The target is Coil containing protein.

Target sequence: MAIKTLNKYRDSKGEEHLIAEMKTAKLTKAYQSNFAKLKTVKRAIKVKGYANPVQERRVKELDLVVKSLKAELVIRNPFDLDGILNHGI

Starting minibinder: DDEDEDEEEESRSGRFNRKLRRKLKEYIDIMFLLVENLDPAEKKKYKKIVEDLRKATKESKEVVEEWKLVKDVLKEIIKAYKKYREENA

Computed backbone of the complex, before any changes:
């Protein structure tokens, strides 16, 4: 996998969206949903004590999706970093 | 990663700082992802800058000072990335 950000996001209905063109509200929801999925997989690995190859691949794929969605949110509002100091997300 | 410690009790301020440092690492990772899209000269330049920034944030004294540095570098990378995206849209 290249280290580049993803340009497209496939939602739960199977529809592809250009990340740069997604409305911010939908982008935020997609980020939160995929971040929750990533946390769930990581928790399952921690409980089991190891990751099988399917889980390893899923973690890597989800991580890239989450980072790509977050990157676009940051591009749109980089100064929301000040909100982090006030216990933002 | 190796920042997940449950072997000692943290103060409220300590948990806040660890949460902010985790967010700093996330933004560093995002910068690396964005930089990979740039032309070779800019990619080489900013990879070095972000690598140095990552090292500084791991060894740092104050979270607020680290966010100032990250914000400045992020702003430059976002500008370069938007230019790349416009040229390839």

All structures and effects described here come from computation, and none has been measured in an experiment.

With Ile30Gln + Leu33Tyr + Lys71Val in the binder, predicted affinity falls sharply. Originally, Ile30 rests against target Lys70 and Ala71, Leu33 against target Ile3, Thr5 and Lys67, and Lys71 touches target Phe79 while pairing with target Asp82. The variant cannot be placed reliably, so the responsible edit is unclear. The starting sequence remains the working design.

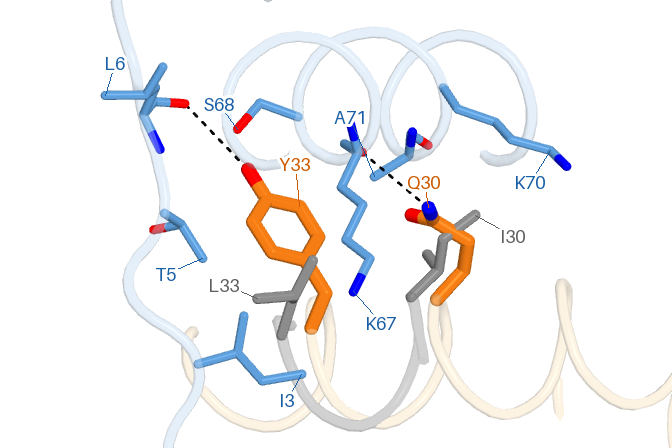
Leu33Tyr and Ile30Gln near target Ile3, Thr5, Lys67, Lys70 and Ala71, with old side chains gray, new ones orange and target residues blue. These views use one predicted model apiece and draw its polar contacts as dashes; the text counts only contacts that most of the models share.

Lys23His + Glu26Val + Leu33Met is predicted to be helpful and becomes the working design. Losing Lys23 removes a positive charge beside target Lys70, plausibly easing repulsion, although neither His23 nor Val26 holds a consistent contact in this model. Flexible Met33 keeps target Thr5 and Lys67 but lets go of Ile3. The credit cannot be divided.

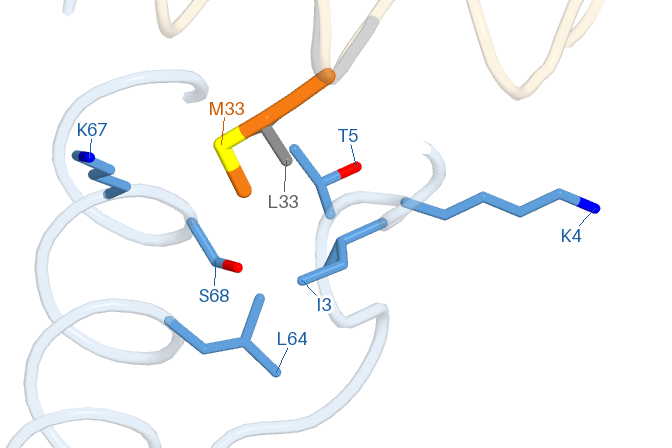
Leu33Met among target Ile3, Thr5 and Lys67.

Predicted affinity rises with Lys47Arg + Ala56Lys, and both edits are carried forward. These helix 2 positions make no lasting target contact before or after. Elsewhere, binder Asn37 gains a hydrogen bond to target Thr5 and binder Trp67 leaves target Leu85, but the contacts offer no direct explanation.

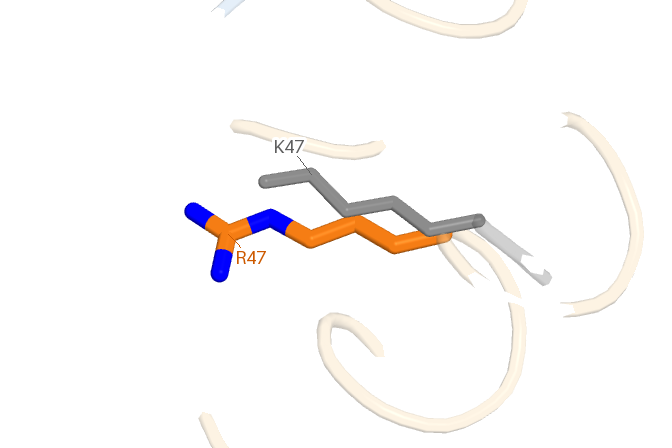
Lys47Arg, with no target residue close enough to draw.

Lys71Leu + Leu74Thr + Lys75Val is predicted to bind better and joins the working design. On helix 3, Leu71 and Val75 replace two lysines against target Phe79, and nonpolar side chains probably suit that ring better. Thr74 only grazes target Val74, where leucine sat firmly. Binder Tyr27 gains a hydrogen bond to the backbone of target Pro78, while the Asn37 hydrogen bond disappears.

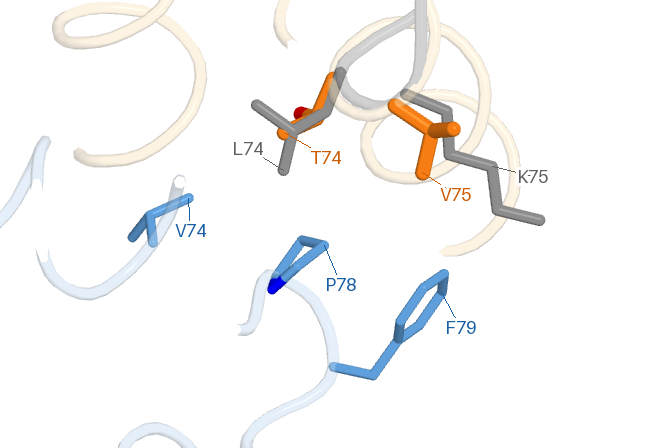
Leu74Thr and Lys75Val beside target Val74, Pro78 and Phe79.

Thr57Ala + Lys83Ala is predicted to be harmless, with no clear gain either. Neither position engages the target in either form, which fits the unchanged result. The edits are not kept.

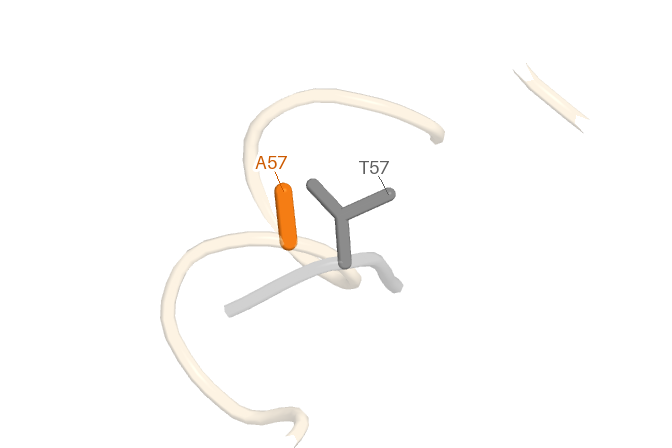
Thr57Ala, with no target residue within drawing range.

For Glu36Gln + Ile78Val, predicted affinity is lower, and the working design stands. Gln36 trades contact with target Ala2 for a backbone hydrogen bond to target Ile3, and binder Asn37 loses target Lys4. Ile78 spans target Val74, Ile75 and Pro78, whereas the shorter valine reaches only Ile75. Thinner coverage of this hydrophobic patch may contribute.

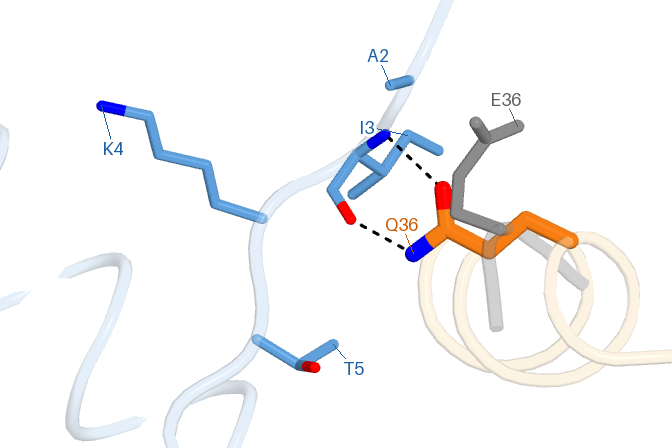
Glu36Gln next to target Ala2, Ile3, Lys4 and Thr5.

Asn17Ala + Phe32Ser + Val73Leu is predicted to bind worse and is dropped. None of the original residues has a persistent target contact, and among the replacements only Ser32 brushes target Ala2. The interface contacts leave this loss unexplained.

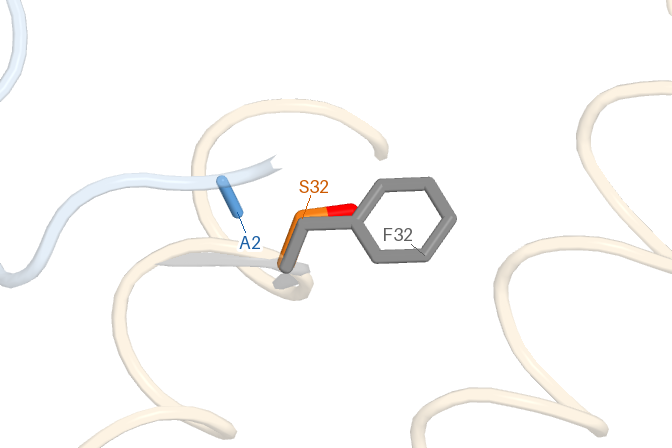
Phe32Ser near target Ala2.

Glu8Lys + Asn37Gln + Lys55Arg is predicted to be very harmful and is discarded. Only position 37 touches the target: asparagine lies against target Lys4, while the longer glutamine merely skims Thr5. Binder Glu36 also loses target Ala2, and binder Asp29 stops packing against target Lys67. The fit at the target's N-terminus may be sensitive to side-chain length.

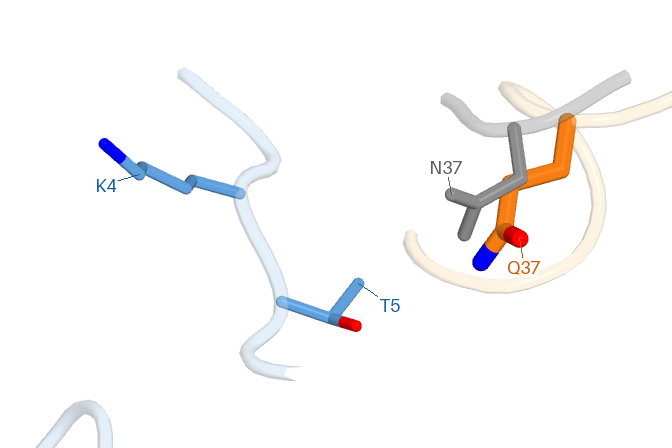
Asn37Gln beside target Lys4 and Thr5.

Predicted affinity falls steeply with Asp29Trp + Glu36Asp + Leu71Ala, so nothing is kept. In the working design, Asp29 forms a salt bridge with target Lys67. Tryptophan can lie against that lysine but cannot balance its charge. The shorter Asp36 gives up target Ala2 for a faint touch on Met1, while Ala71 still meets target Phe79.

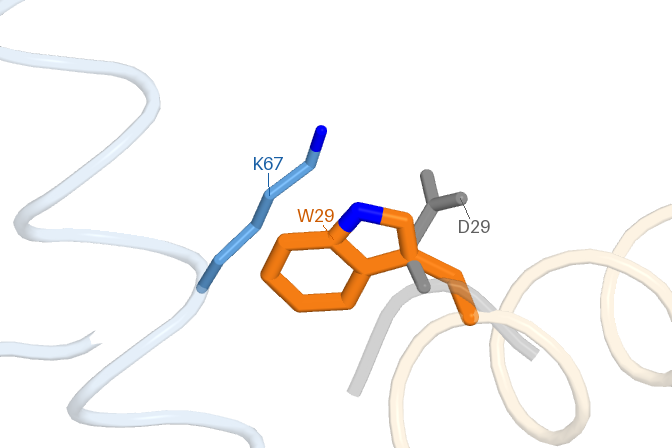
Asp29Trp against target Lys67.

Lys19Ile + Asp29Glu leaves predicted affinity about level and is not adopted. Glu29 preserves both the packing and the salt bridge with target Lys67, suggesting that either acid serves here. Position 19 stays peripheral, only glancing off target Leu85.

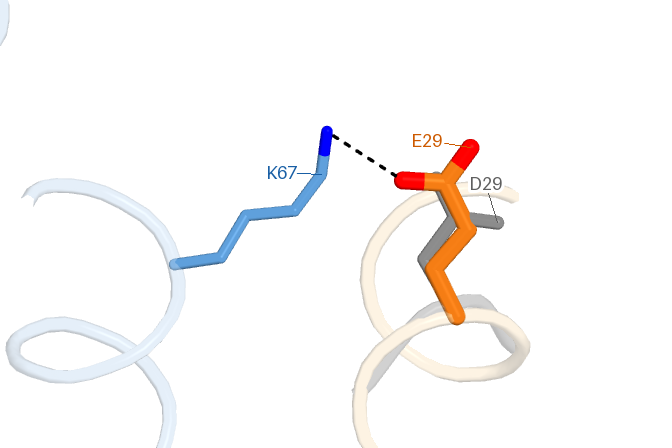
Asp29Glu beside target Lys67.

His23Phe + Leu34Ala + Asn37Glu is predicted to bind far worse and is set aside. In the current working design, His23 nestles against target Ile84, Gly88 and Ile89 and hydrogen bonds to the backbone of the first two, bonds that a phenyl ring cannot make. Leu34 covers target Ile75, and Asn37 meets target Lys4. No dependable binding arrangement emerges, so any of these losses could matter.

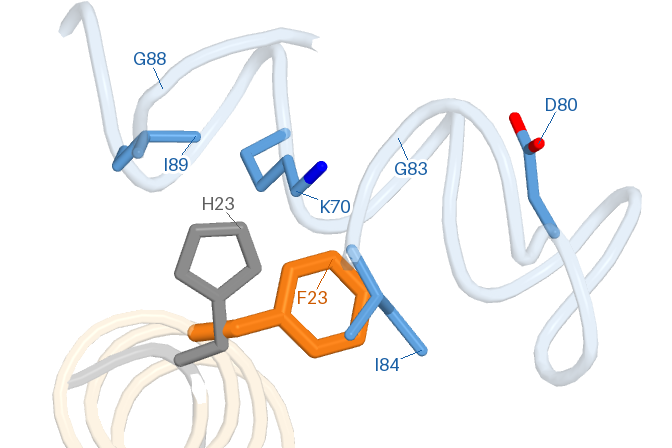
His23Phe, laid onto the earlier design's pose, near target Ile84, Gly88 and Ile89.

Arg12Gly + Ile30Val lowers predicted affinity and is not retained. Ile30 touches both target Lys70 and Ala71, but valine, one carbon smaller, keeps only Ala71. Binder Val26 picks up Lys70, apparently without compensating. Position 12 lacks a stable contact, though glycine could also loosen helix 1.

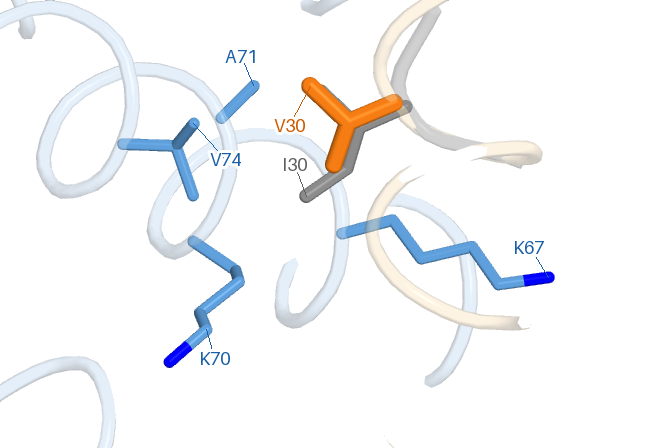
Ile30Val facing target Lys67, Lys70, Ala71 and Val74.

With Leu20Phe + Val26Ala + Glu36Arg, predicted affinity is much lower, and the working design stays. Positions 20 and 26 remain marginal contacts. Arg36 keeps target Ala2 and adds a backbone hydrogen bond to target Ile3, yet the binder's Asp29 salt bridge and Asn37 contact vanish. A positive charge may sit poorly so near target Lys4.

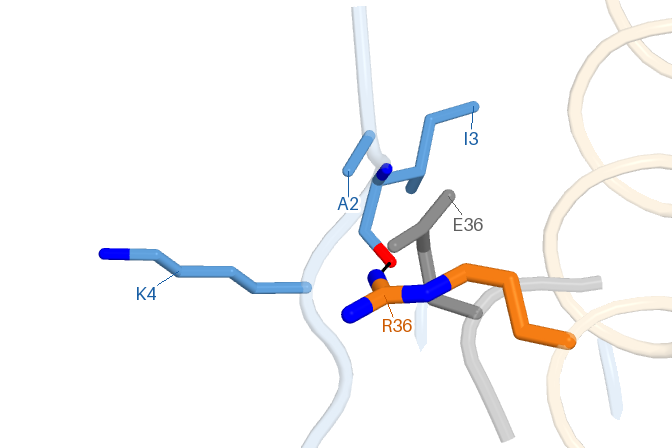
Glu36Arg by target Ala2, Ile3 and Lys4.

Lys19Glu + Val26Thr + Asn37Gln is predicted to be harmful and is left behind. Glu19 settles more closely on target Ile84, and Thr26, like valine, hardly reaches target Lys70. Gln37 again loses target Lys4 while binder Glu36 loses target Ala2. The repeated pattern points toward asparagine at 37, without isolating it.

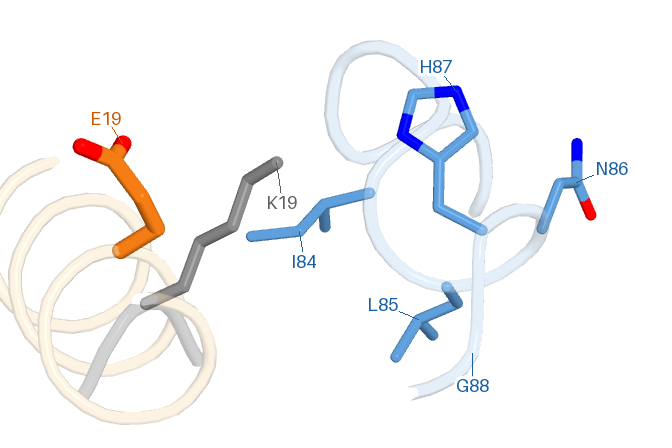
Lys19Glu near target Ile84, Leu85 and Gly88.

Val26Lys + Asp29Met + Glu36Gly brings a large fall in predicted affinity and is not carried forward. Met29 touches target Lys67 but, like tryptophan, offers no salt bridge. Lys26 has no regular partner and adds positive charge near the target's lysines. Gly36, lacking a side chain, gives up target Ala2.

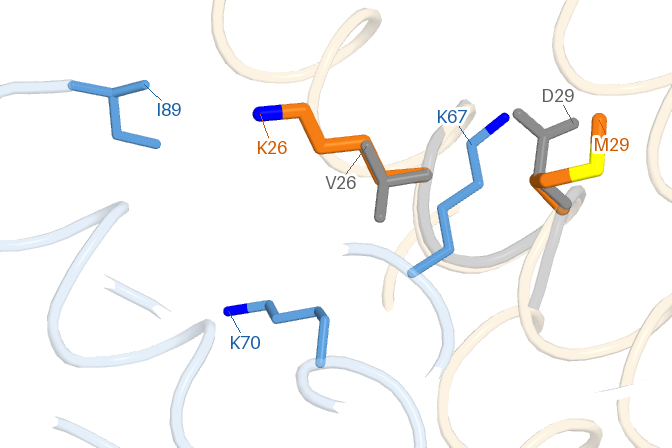
Asp29Met and Val26Lys near target Lys67, Lys70 and Ile89.

Phe16Trp + Lys19Tyr + Ile30Tyr is predicted to bind much worse and is dropped. Trp16 loses phenylalanine's contact with target Leu85, while Tyr19 gains a hydrogen bond to target Asn86. Tyr30 keeps target Lys70 and Ala71 and extends to Lys67, from which binder Asp29 detaches. The larger ring may crowd out that salt bridge.

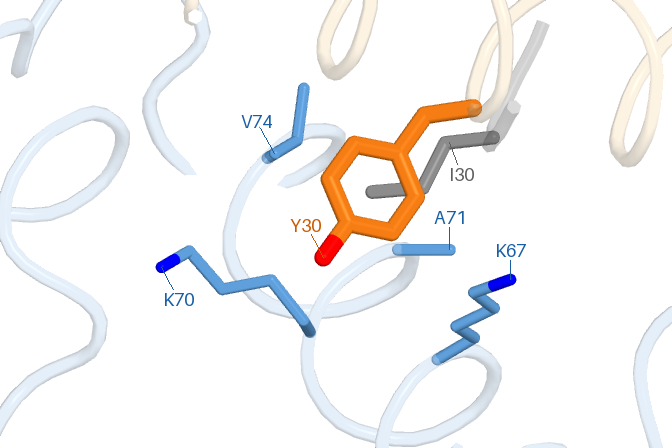
Ile30Tyr against target Lys67, Lys70, Ala71 and Val74.

For Ile30Val + Met33Leu, predicted affinity falls a long way, and neither edit is kept. Val30 exchanges target Lys70 for Val74, Leu33 holds target Thr5 but not Lys67, and the binder's Asp29 salt bridge breaks. The loss exceeds that of the earlier Ile30Val variant, suggesting that methionine's longer reach matters at 33.

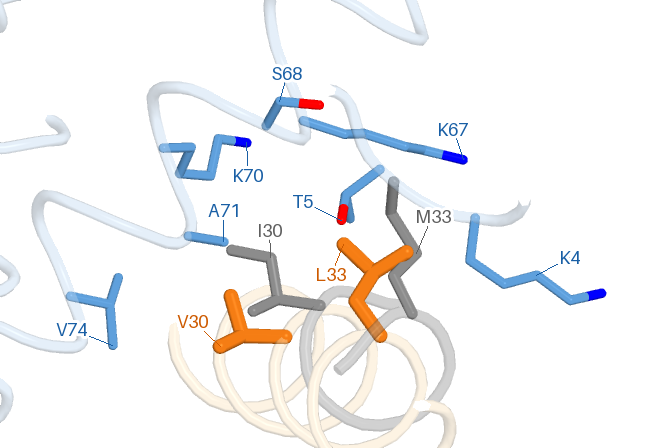
Met33Leu and Ile30Val near target Thr5, Lys67, Lys70, Ala71 and Val74.

Lys19Ser + Glu36Lys is predicted to be strongly harmful, leaving the working design unchanged. Position 19 stays at the fringe. Lys36 swaps target Ala2 for a backbone hydrogen bond to target Ile3, and binder Asn37 loses target Lys4. Glutamine and arginine at 36 show the same bond and the same loss, so the trade looks unfavorable.

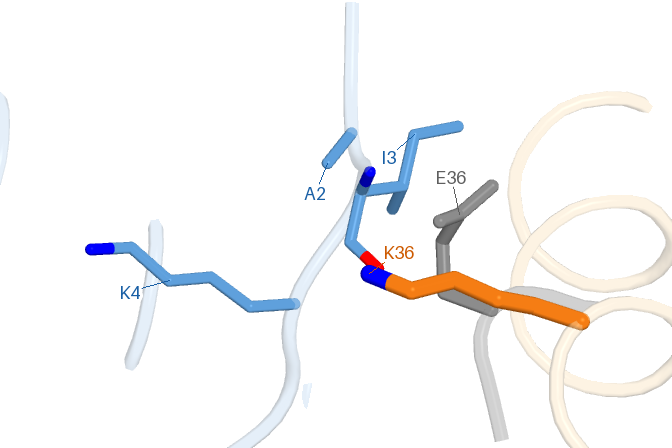
Glu36Lys beside target Ala2, Ile3 and Lys4.

Predicted affinity is far lower with Lys19Tyr + Ile30Tyr + Met33Lys, which is also discarded. The model yields no trustworthy placement, so the new contacts are unknown. Plausibly, tyrosine is too bulky where Ile30 meets target Ala71, and lysine brings a like charge to where Met33 meets target Lys67.

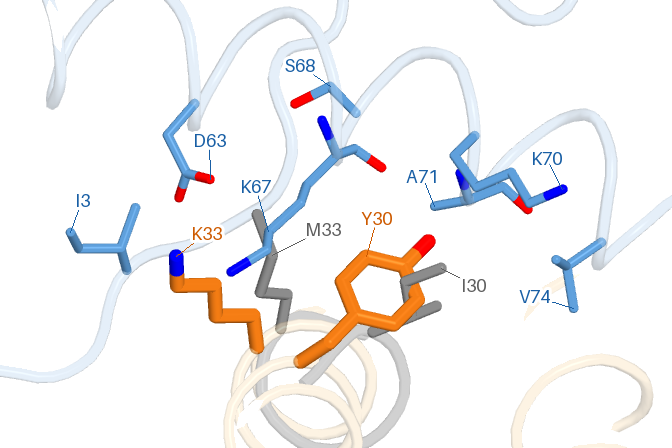
Ile30Tyr and Met33Lys, laid onto the earlier design's pose, near target Lys67, Lys70 and Ala71.

The best design carries Lys23His + Glu26Val + Leu33Met + Lys47Arg + Ala56Lys + Lys71Leu + Leu74Thr + Lys75Val. It is predicted to bind far better than the start, with a confidently modelled interface.

Final sequence: DDEDEDEEEESRSGRFNRKLRRHLKVYIDIMFMLVENLDPAEKKKYRKIVEDLRKKTKESKEVVEEWKLVLDVTVEIIKAYKKYREENA

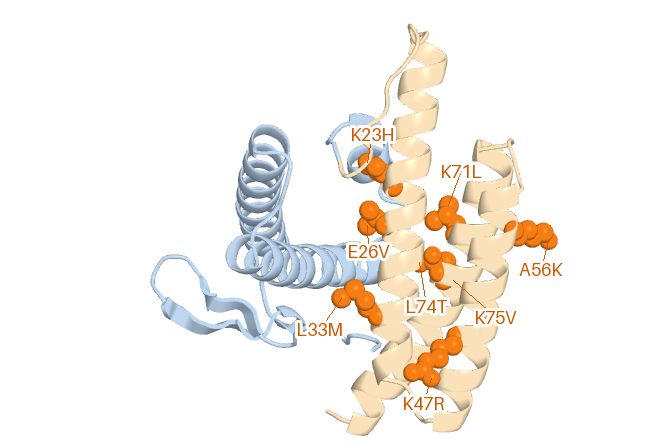
The whole final complex, with the target pale blue, the binder pale orange and side chains that differ from the start as orange spheres.

The predictions favor a binder that covers the target's hydrophobic patch with closely fitted side chains. On helix 3, that means Leu71 and Val75 on target Phe79, Ile78 across target Val74, Ile75 and Pro78, and Tyr81 on target Ile75, with Arg85 pairing with target Glu72. On helix 1, Phe16 covers target Leu85, Leu34 covers target Ile75, and His23 and Tyr27 combine ring packing with hydrogen bonds to the target's backbone.

Around target Lys67, Lys70 and Ala71, the predictions favor an acid at binder position 29, isoleucine at 30 and a long, uncharged methionine at 33. Against the target's N-terminus they favor Glu36 and Asn37, since every variant changing either fares worse. Because the edits come in groups, these preferences are inferences. They argue against shrinking or enlarging Ile30, losing the charge at 29, adding positive charge near the target's lysines, or gaining a new hydrogen bond at the cost of neighboring contacts.